The target is a heavy-metal-associated domain-containing protein from Coriobacteriia.

Target sequence: MKRAYRLDGNLCAHCGNKIEDAVRNVEGVIDARVNFLTMRFTLEADDDLFPQALEESKRLFDAIEPGCTIRG

Starting minibinder: SNAEQEAAAAKYGLAERPGLRKRAMKVSDEAELRILAAKGVVTKKELRRIFDRLGKKYKVPPLIVEIAMKSMMHEYPVIN

Here is the predicted structure of the unmutated complex.
């Protein structure tokens, strides 16, 4: 499954890179991309693990850059 | 790539220009609506035309438009 999300708040390049790398290490994640210029997050993960991967991605955003959240 | 995003941010001073980032976000948001209206599948030529037109509309530099377009190519099927 692949889904794209809008990011709310603020995000710098360094934090975006850290989040992208951290999400790529989450169980079931095939790919993750953070675009801090357009404030978009793309998550590709195994279908049955996608809900948990999304929830862990939300935790990683909050941990690494509390000022930036995934919309929805 | 992340290197391209960093270079564009530095070149255009995005940390000091939140209005430019907002306009770049509008380009991506509106481009997505047009792709979905085409049932989520576009040619590369159509995608280029969409992004070029929106970049002009919202006065977003071509380098930033290019990065936004490449990001969208990872989200939707793009055919030749």
């Amino acid at each position: 499954m692949k889904r794209a999300y809008r990011l709310d708040g603020n995000l710098c390049a360094h934090c975006g890179n850290k989040i992208e790398d951290a999400v790529r290490n989450v169980e079931g994640v095939i790919d993750a991309r953070v675009n801090f210029l357009t404030m978009r997050f793309t998550l590709e993960a195994d279908d049955d693990l996608f809900p948990q991967a999304l929830e862990e991605s939300k935790r990683l955003f909050d941990a690494i850059e509390p000022g930036c959240t995934i919309r929805g | 790539s992340n290197a391209e995003q960093e270079a564009a941010a530095a070149k255009y001073g995005l940390a000091e220009r939140p209005g430019l980032r907002k306009r770049a976000m509008k380009v991506s948001d509106e481009a997505e609506l047009r792709i979905l209206a085409a049932k989520g599948v576009v040619t590369k030529k159509e995608l280029r035309r969409i992004f070029d037109r929106l970049g002009k509309k919202y006065k977003v530099p071509p380098l930033i438009v290019e990065i936004a377009m490449k990001s969208m190519m990872h989200e939707y099927p793009v055919i030749n």

Nothing here is measured: every structure and every effect on binding is a computed prediction.

The first trial makes three edits to the binder: A9R, D29S and E75K. A9 rests on the target's F36, D29 forms salt bridges with its R6 and R40, and E75 pairs with R40 while lying against target A4 and T42. How would these edits change engagement with the target?

They greatly weaken predicted engagement, and the starting design remains the current lead. The variant has no reliable placement on the target. Removing two acidic partners of R40 and adding positive charge is a plausible cause, though the three edits cannot be separated.

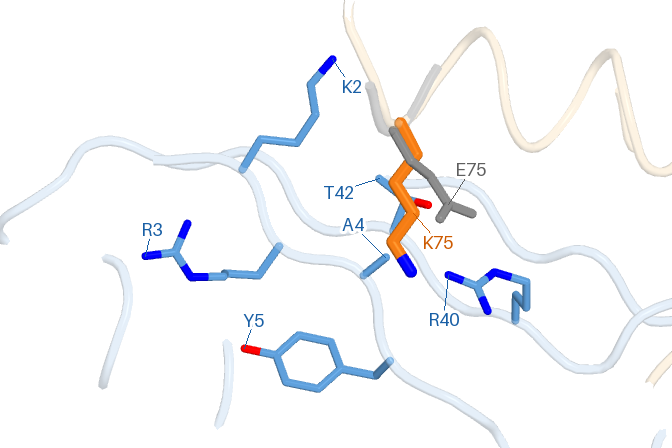
E75K, overlaid on the earlier design's pose, with the old side chain gray, the new one orange, and target residues including A4, R40 and T42 blue. The close-ups each come from a single predicted structure, whose polar contacts are dashed; only those that persist from model to model count as bonds in the text.

Binder M72, in helix 4, only grazes the target's R40. Is M72A a gain, a loss or neutral for binding?

Neutral, by prediction, and the edit is not kept. The alanine makes no lasting target contact, and binder R21 slips off target M39. The methionine seems to add little in this setting.

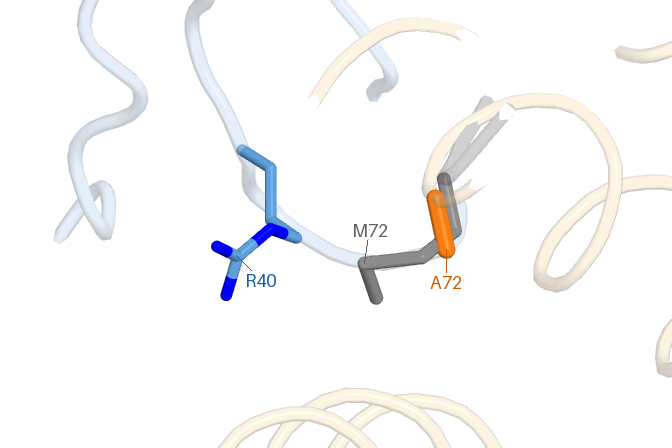
M72A beside target R40.

The next trial combines A8P, L14V and M25F. Binder A8, in helix 1, brushes the target's L37, loop residue L14 packs against it, and M25, in helix 2, covers target T38 and M39. What happens to binding?

It is predicted to suffer badly, so the edits are dropped. No convincing complex emerges. Proline may disrupt the helix, valine may fall short of L37, and a rigid phenylalanine may not fit where flexible methionine does.

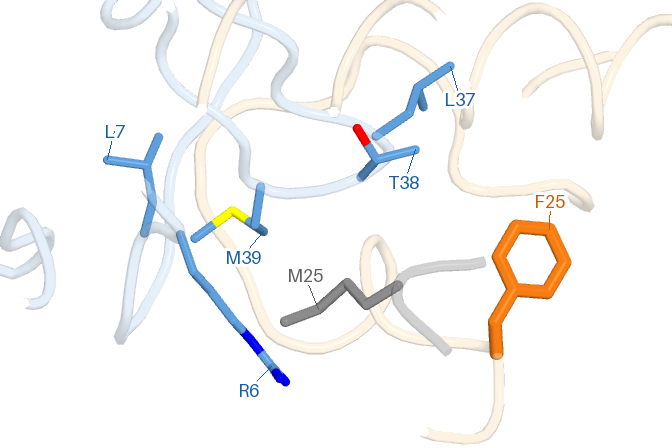
M25F, overlaid on the earlier design's pose, near target R6, T38 and M39.

L14I reshapes the binder side chain lying on target L37, while V41P alters a loop residue with no regular target contact. How would the pair affect engagement?

It strengthens predicted engagement, and this variant becomes the current lead. I14 still meets L37, and P41 stays off the target, so the contacts do not explain the gain. Isoleucine might fit more snugly, or proline might stiffen its loop.

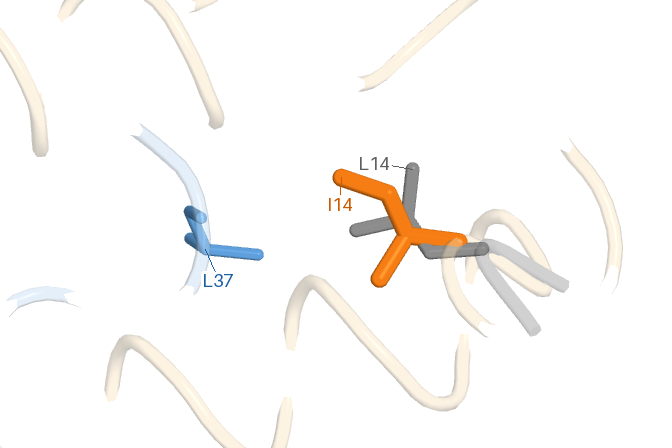
L14I next to target L37.

Binder Q5, in helix 1, hydrogen-bonds to the backbone of target V34 and F36 and nestles against N35, F36 and L37. Binder M72 skims target R40, with which E75 forms a salt bridge. Do Q5I, M72Y and E75L add up to a gain, a loss or no change?

A large predicted loss, and none is kept. The model finds no trustworthy binding arrangement. Isoleucine cannot supply glutamine's side-chain hydrogen bonds and leucine cannot form a salt bridge, so lost polar contacts are a likely contributor.

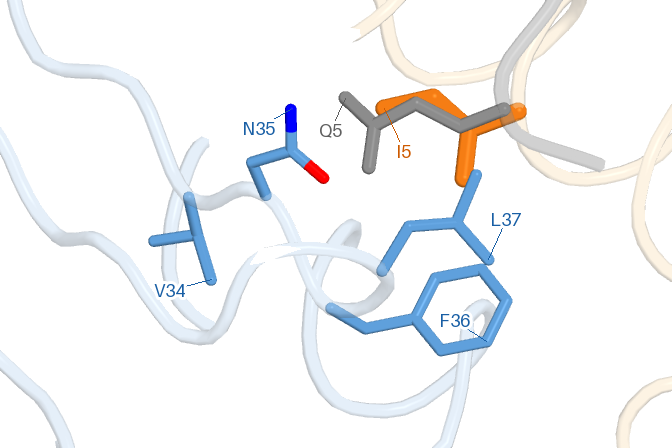
Q5I alongside target V34, N35, F36 and L37.

M25E puts a negative charge on the helix 2 residue that lies across the target's T38 and M39. Its effect on binding?

Predicted binding improves, and M25E joins the current lead. E25 keeps both contacts and also reaches target R6, packing against it and forming a salt bridge. Glutamate probably suits this spot because its carbon stem preserves some of methionine's packing while its tip complements the arginine.

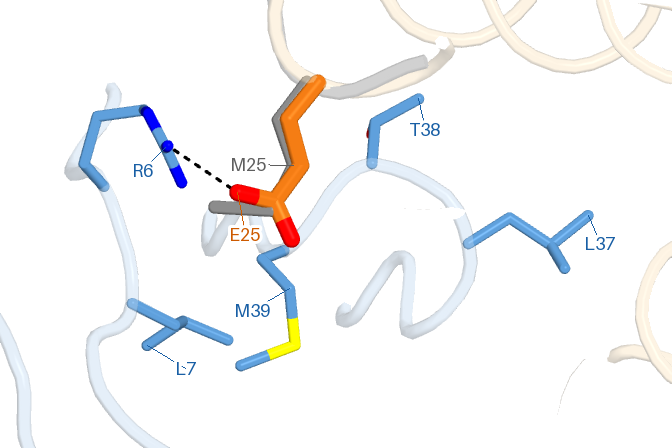
M25E with target R6, T38 and M39.

Now consider R21T, M72W and H74W. Binder R21 hydrogen-bonds to the backbone of target L11 and touches M39, while binder M72 sits at the edge of target R40. Binder H74 makes a backbone hydrogen bond to the target's K2, hydrogen-bonds to its D31 and R33, and leans on R33 and T42. How would engagement respond?

It weakens sharply in the prediction, and the current lead stands. With no dependable pose, the cause is uncertain. Threonine is probably too short to replace arginine, and two tryptophans may crowd the target's strands.

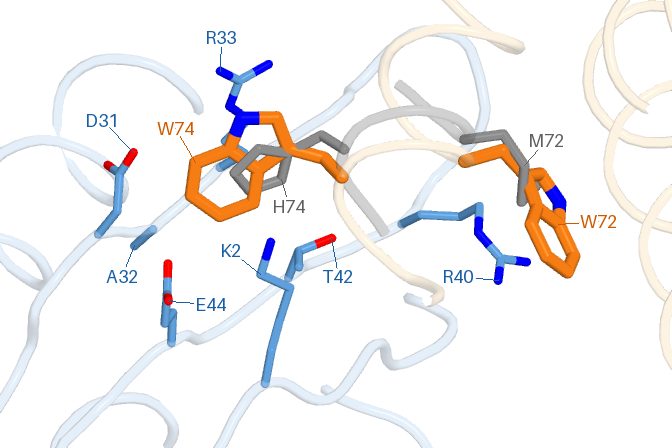
H74W and M72W among target K2, D31, R33, R40 and T42.

E25K, S28V and E32Y all fall along binder helix 2, where E25 pairs with target R6, S28 touches target T38, and E32 pairs with target R40. Gain, loss or neutral?

A heavy computed loss, so the edits are discarded. The binder cannot be placed with confidence. A likely reason is that two arginines each lose an acidic partner, with R6 facing a like-charged lysine instead.

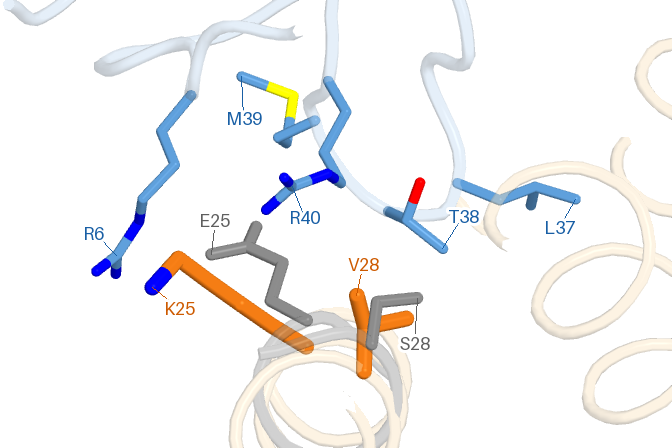
E25K and S28V near target R6, T38, M39 and R40.

M72A returns, now on a binder carrying L14I, V41P and M25E. M72 still makes only glancing contact with target R40. What does the edit do to binding here?

It severely impairs predicted binding and is not adopted. A72 has no stable target contact. Binder Y76 gains a hydrogen bond to R40, but E25 loses its packing against target R6, and E75 against target T42. Methionine may help position these acidic side chains once E25 is present. An edit that is neutral in one design need not be in another.

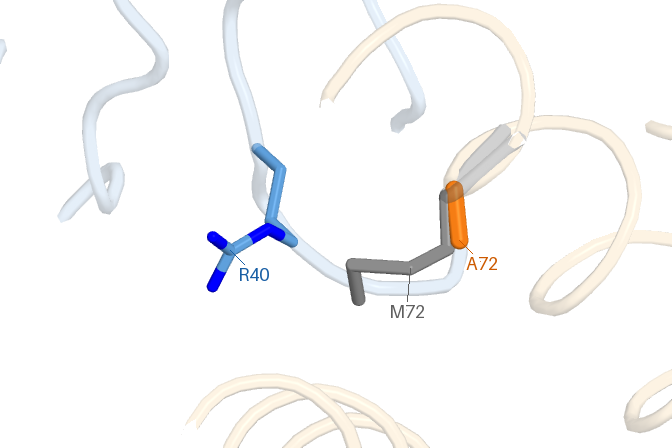
M72A and the target's R40.

Binder E6, in helix 1, sits against target A13 and hydrogen-bonds to target N17. How would E6Q change engagement?

Predicted engagement is about the same, so E6 stays for now. Q6 keeps A13 and exchanges the N17 bond for contact with target F36, while binder N2 gains a hydrogen bond to the A13 backbone. These changes appear to cancel out.

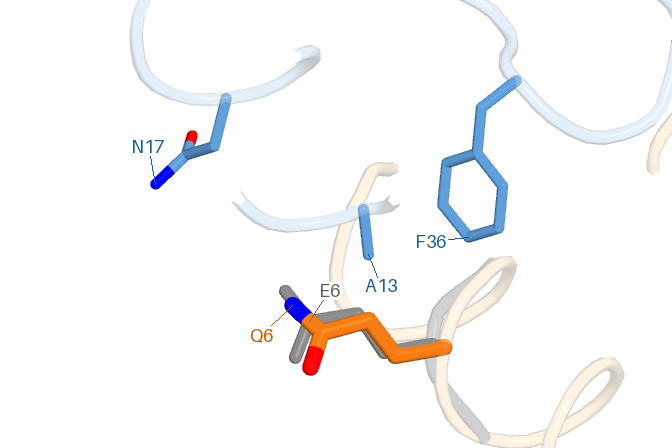
E6Q with target A13, N17 and F36.

Binder A9 touches target F36, D29 bridges target R6 and R40, and H74 bonds to target K2, D31 and R33. Would A9E, D29Q and H74E together count as a gain, a loss or neutral?

A predicted loss, and the current lead is unchanged. E9 still touches F36, and E74 keeps the K2 backbone bond and forms a salt bridge with R33, though the D31 bond goes. Q29 rests on R6 without either salt bridge, and binder E25 loses its hold on R6 too. The new contacts probably cannot make up for that disrupted charge network.

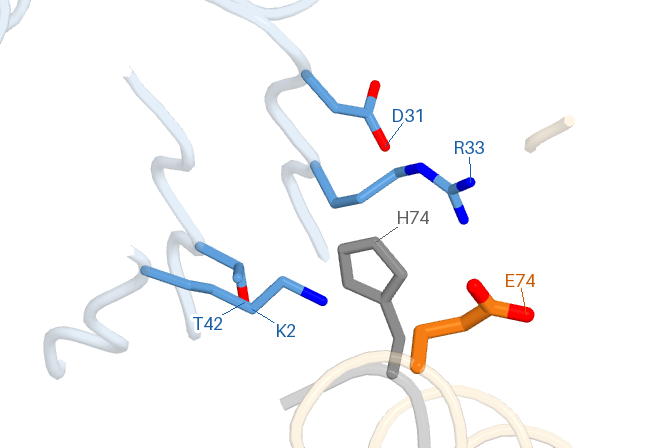
H74E among target K2, D31, R33 and T42.

P62K changes a helix 4 residue that has no consistent contact with the target. Any effect on binding?

Essentially none is predicted, and the edit is left out. K62 also stays clear of the target, which likely explains the tolerance, although binder R21 picks up contact with target L37.

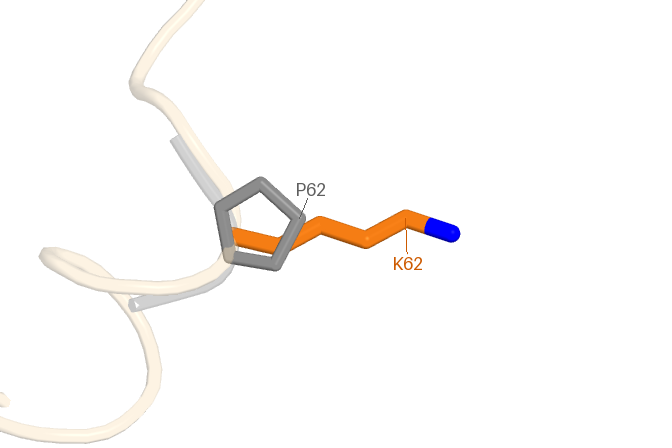
P62K, with no target residue near enough to draw.

This trial combines E6Q with I35V and I79L. Binder E6 contacts target A13 and N17, whereas I35, in helix 2, and I79, in a loop, have no steady partner on the target. How would engagement change?

It strengthens in the model, and all three edits enter the current lead. Q6 lies against target A13 and F36, binder N2 bonds to the A13 backbone, and binder R21 bonds to the F36 backbone. V35 and L79 remain off the interface. Since E6Q alone is neutral, one or both presumably help indirectly, perhaps in concert with it.

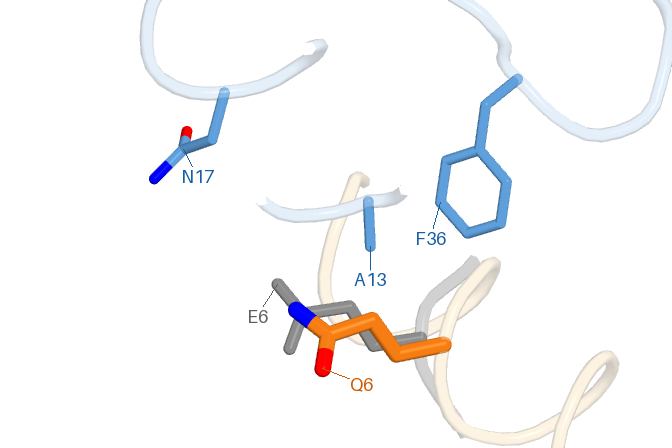
E6Q beside target A13, N17 and F36.

Back on binder helix 2, S28 touches target T38, D29 pairs with target R6 and R40, and E32 also pairs with R40. Are S28V, D29E and E32Y a gain, a loss or neutral?

A large loss in predicted binding, with no credible pose, so they are set aside. Position 29 keeps its charge, but its extra length may misplace it. S28V and E32Y also appear in an earlier steep loss, which casts suspicion on them without isolating either.

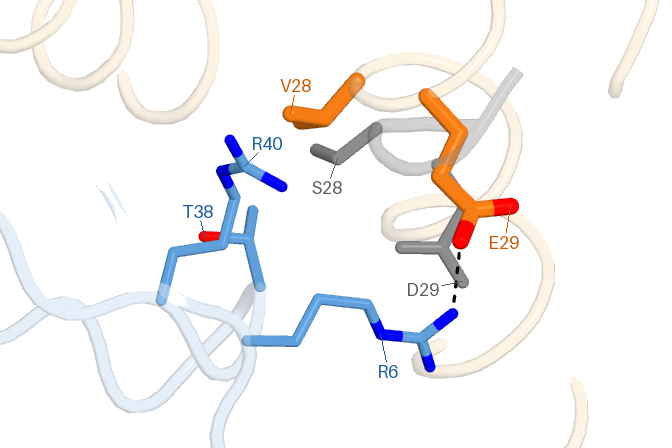
D29E and S28V near target R6, T38 and R40.

E4A trims a glutamate in binder helix 1 that makes no sustained target contact. What does that mean for binding?

Modelled binding improves, and the current lead takes on E4A. The alanine does not engage the target either, but binder N2 gains two hydrogen bonds to target N17 and contact with F36, while binder Q5 loses its bond to the target's V34 backbone. Alanine favors helices and may settle this end of the binder against the target.

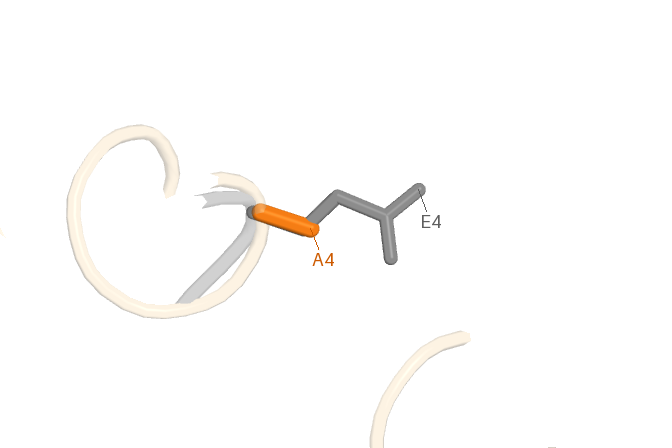
E4A, with no target residue within drawing range.

Binder E25 forms a salt bridge with target R6 and lies on T38 and M39, while binder S71, in helix 4, just reaches target N35. How would E25D and S71N alter engagement?

They are predicted to weaken it greatly, and neither is kept. The complex has no well-defined arrangement. Aspartate may be too short to combine packing with the salt bridge, though the larger asparagine could also be responsible.

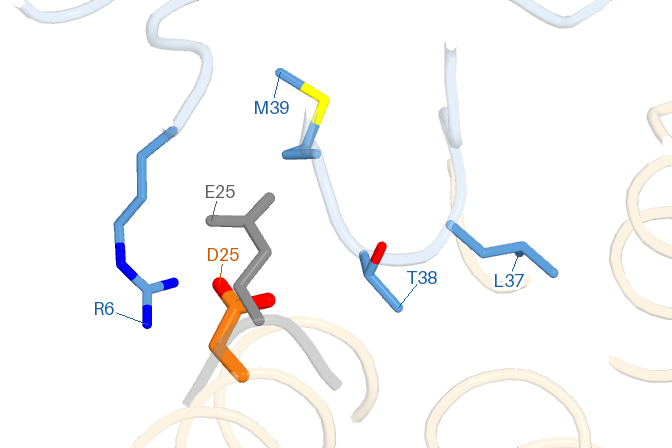
E25D with target R6, T38 and M39.

Binder E75 lies across A4, R40 and T42 on the target's strands and forms a salt bridge with R40. Is E75W a gain, a loss or neutral?

A major predicted loss, so E75 stays. This edit alone leaves the binder without a reliable pose. Tryptophan removes the charge and adds bulk, and either could matter. The losses in variants carrying lysine or leucine here also fit a need for an acidic side chain.

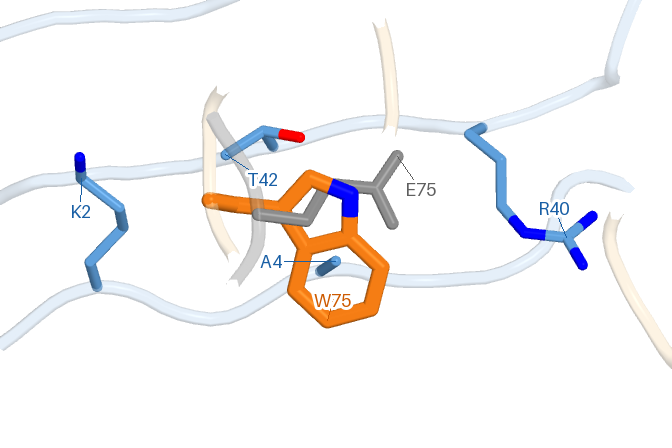
E75W among target K2, A4, R40 and T42.

The best design overall carries E4A, E6Q, L14I, M25E, I35V, V41P and I79L. It is predicted to be a far better binder than the start, with a confidently modelled interface.

Final sequence: SNAAQQAAAAKYGIAERPGLRKRAEKVSDEAELRVLAAKGPVTKKELRRIFDRLGKKYKVPPLIVEIAMKSMMHEYPVLN

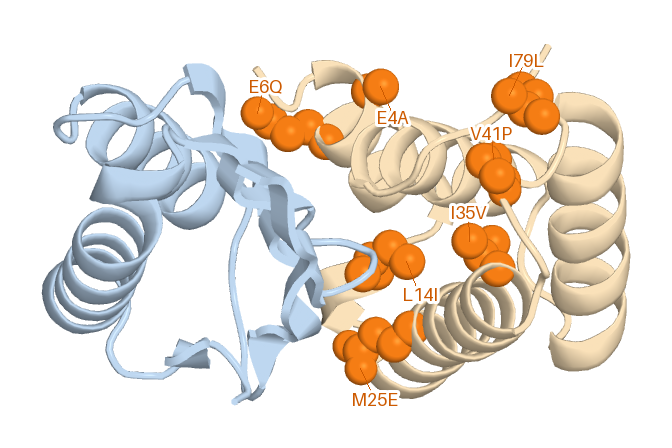
The final complex, with the target pale blue, the binder pale orange, and side chains that differ from the start as orange spheres.

What does this target want from a binder? The predictions favor acidic side chains facing its arginines: binder E25 and D29 at target R6, and binder E32 and E75 at target R40. Single edits support glutamate at 25 and 75 most directly. Nearby, the binder's small S28 fits against target T38, and its H74 hydrogen-bonds to target K2 and R33.

Around the target's F36 and L37 loop, the models favor nonpolar packing from binder A9, I14 and I67, plus long polar side chains, Q5 and R21, that bond to the target's backbone. Binder N2 and Q6 extend the interface to the target's helix with neutral amides.

The predictions argue against removing or reversing the negative charges facing R6 and R40, putting tryptophan at binder position 75, or trimming M72 to alanine in the improved background. More tentatively, they discourage changing the length of the acids at 25 and 29, or combining valine at 28 with tyrosine at 32.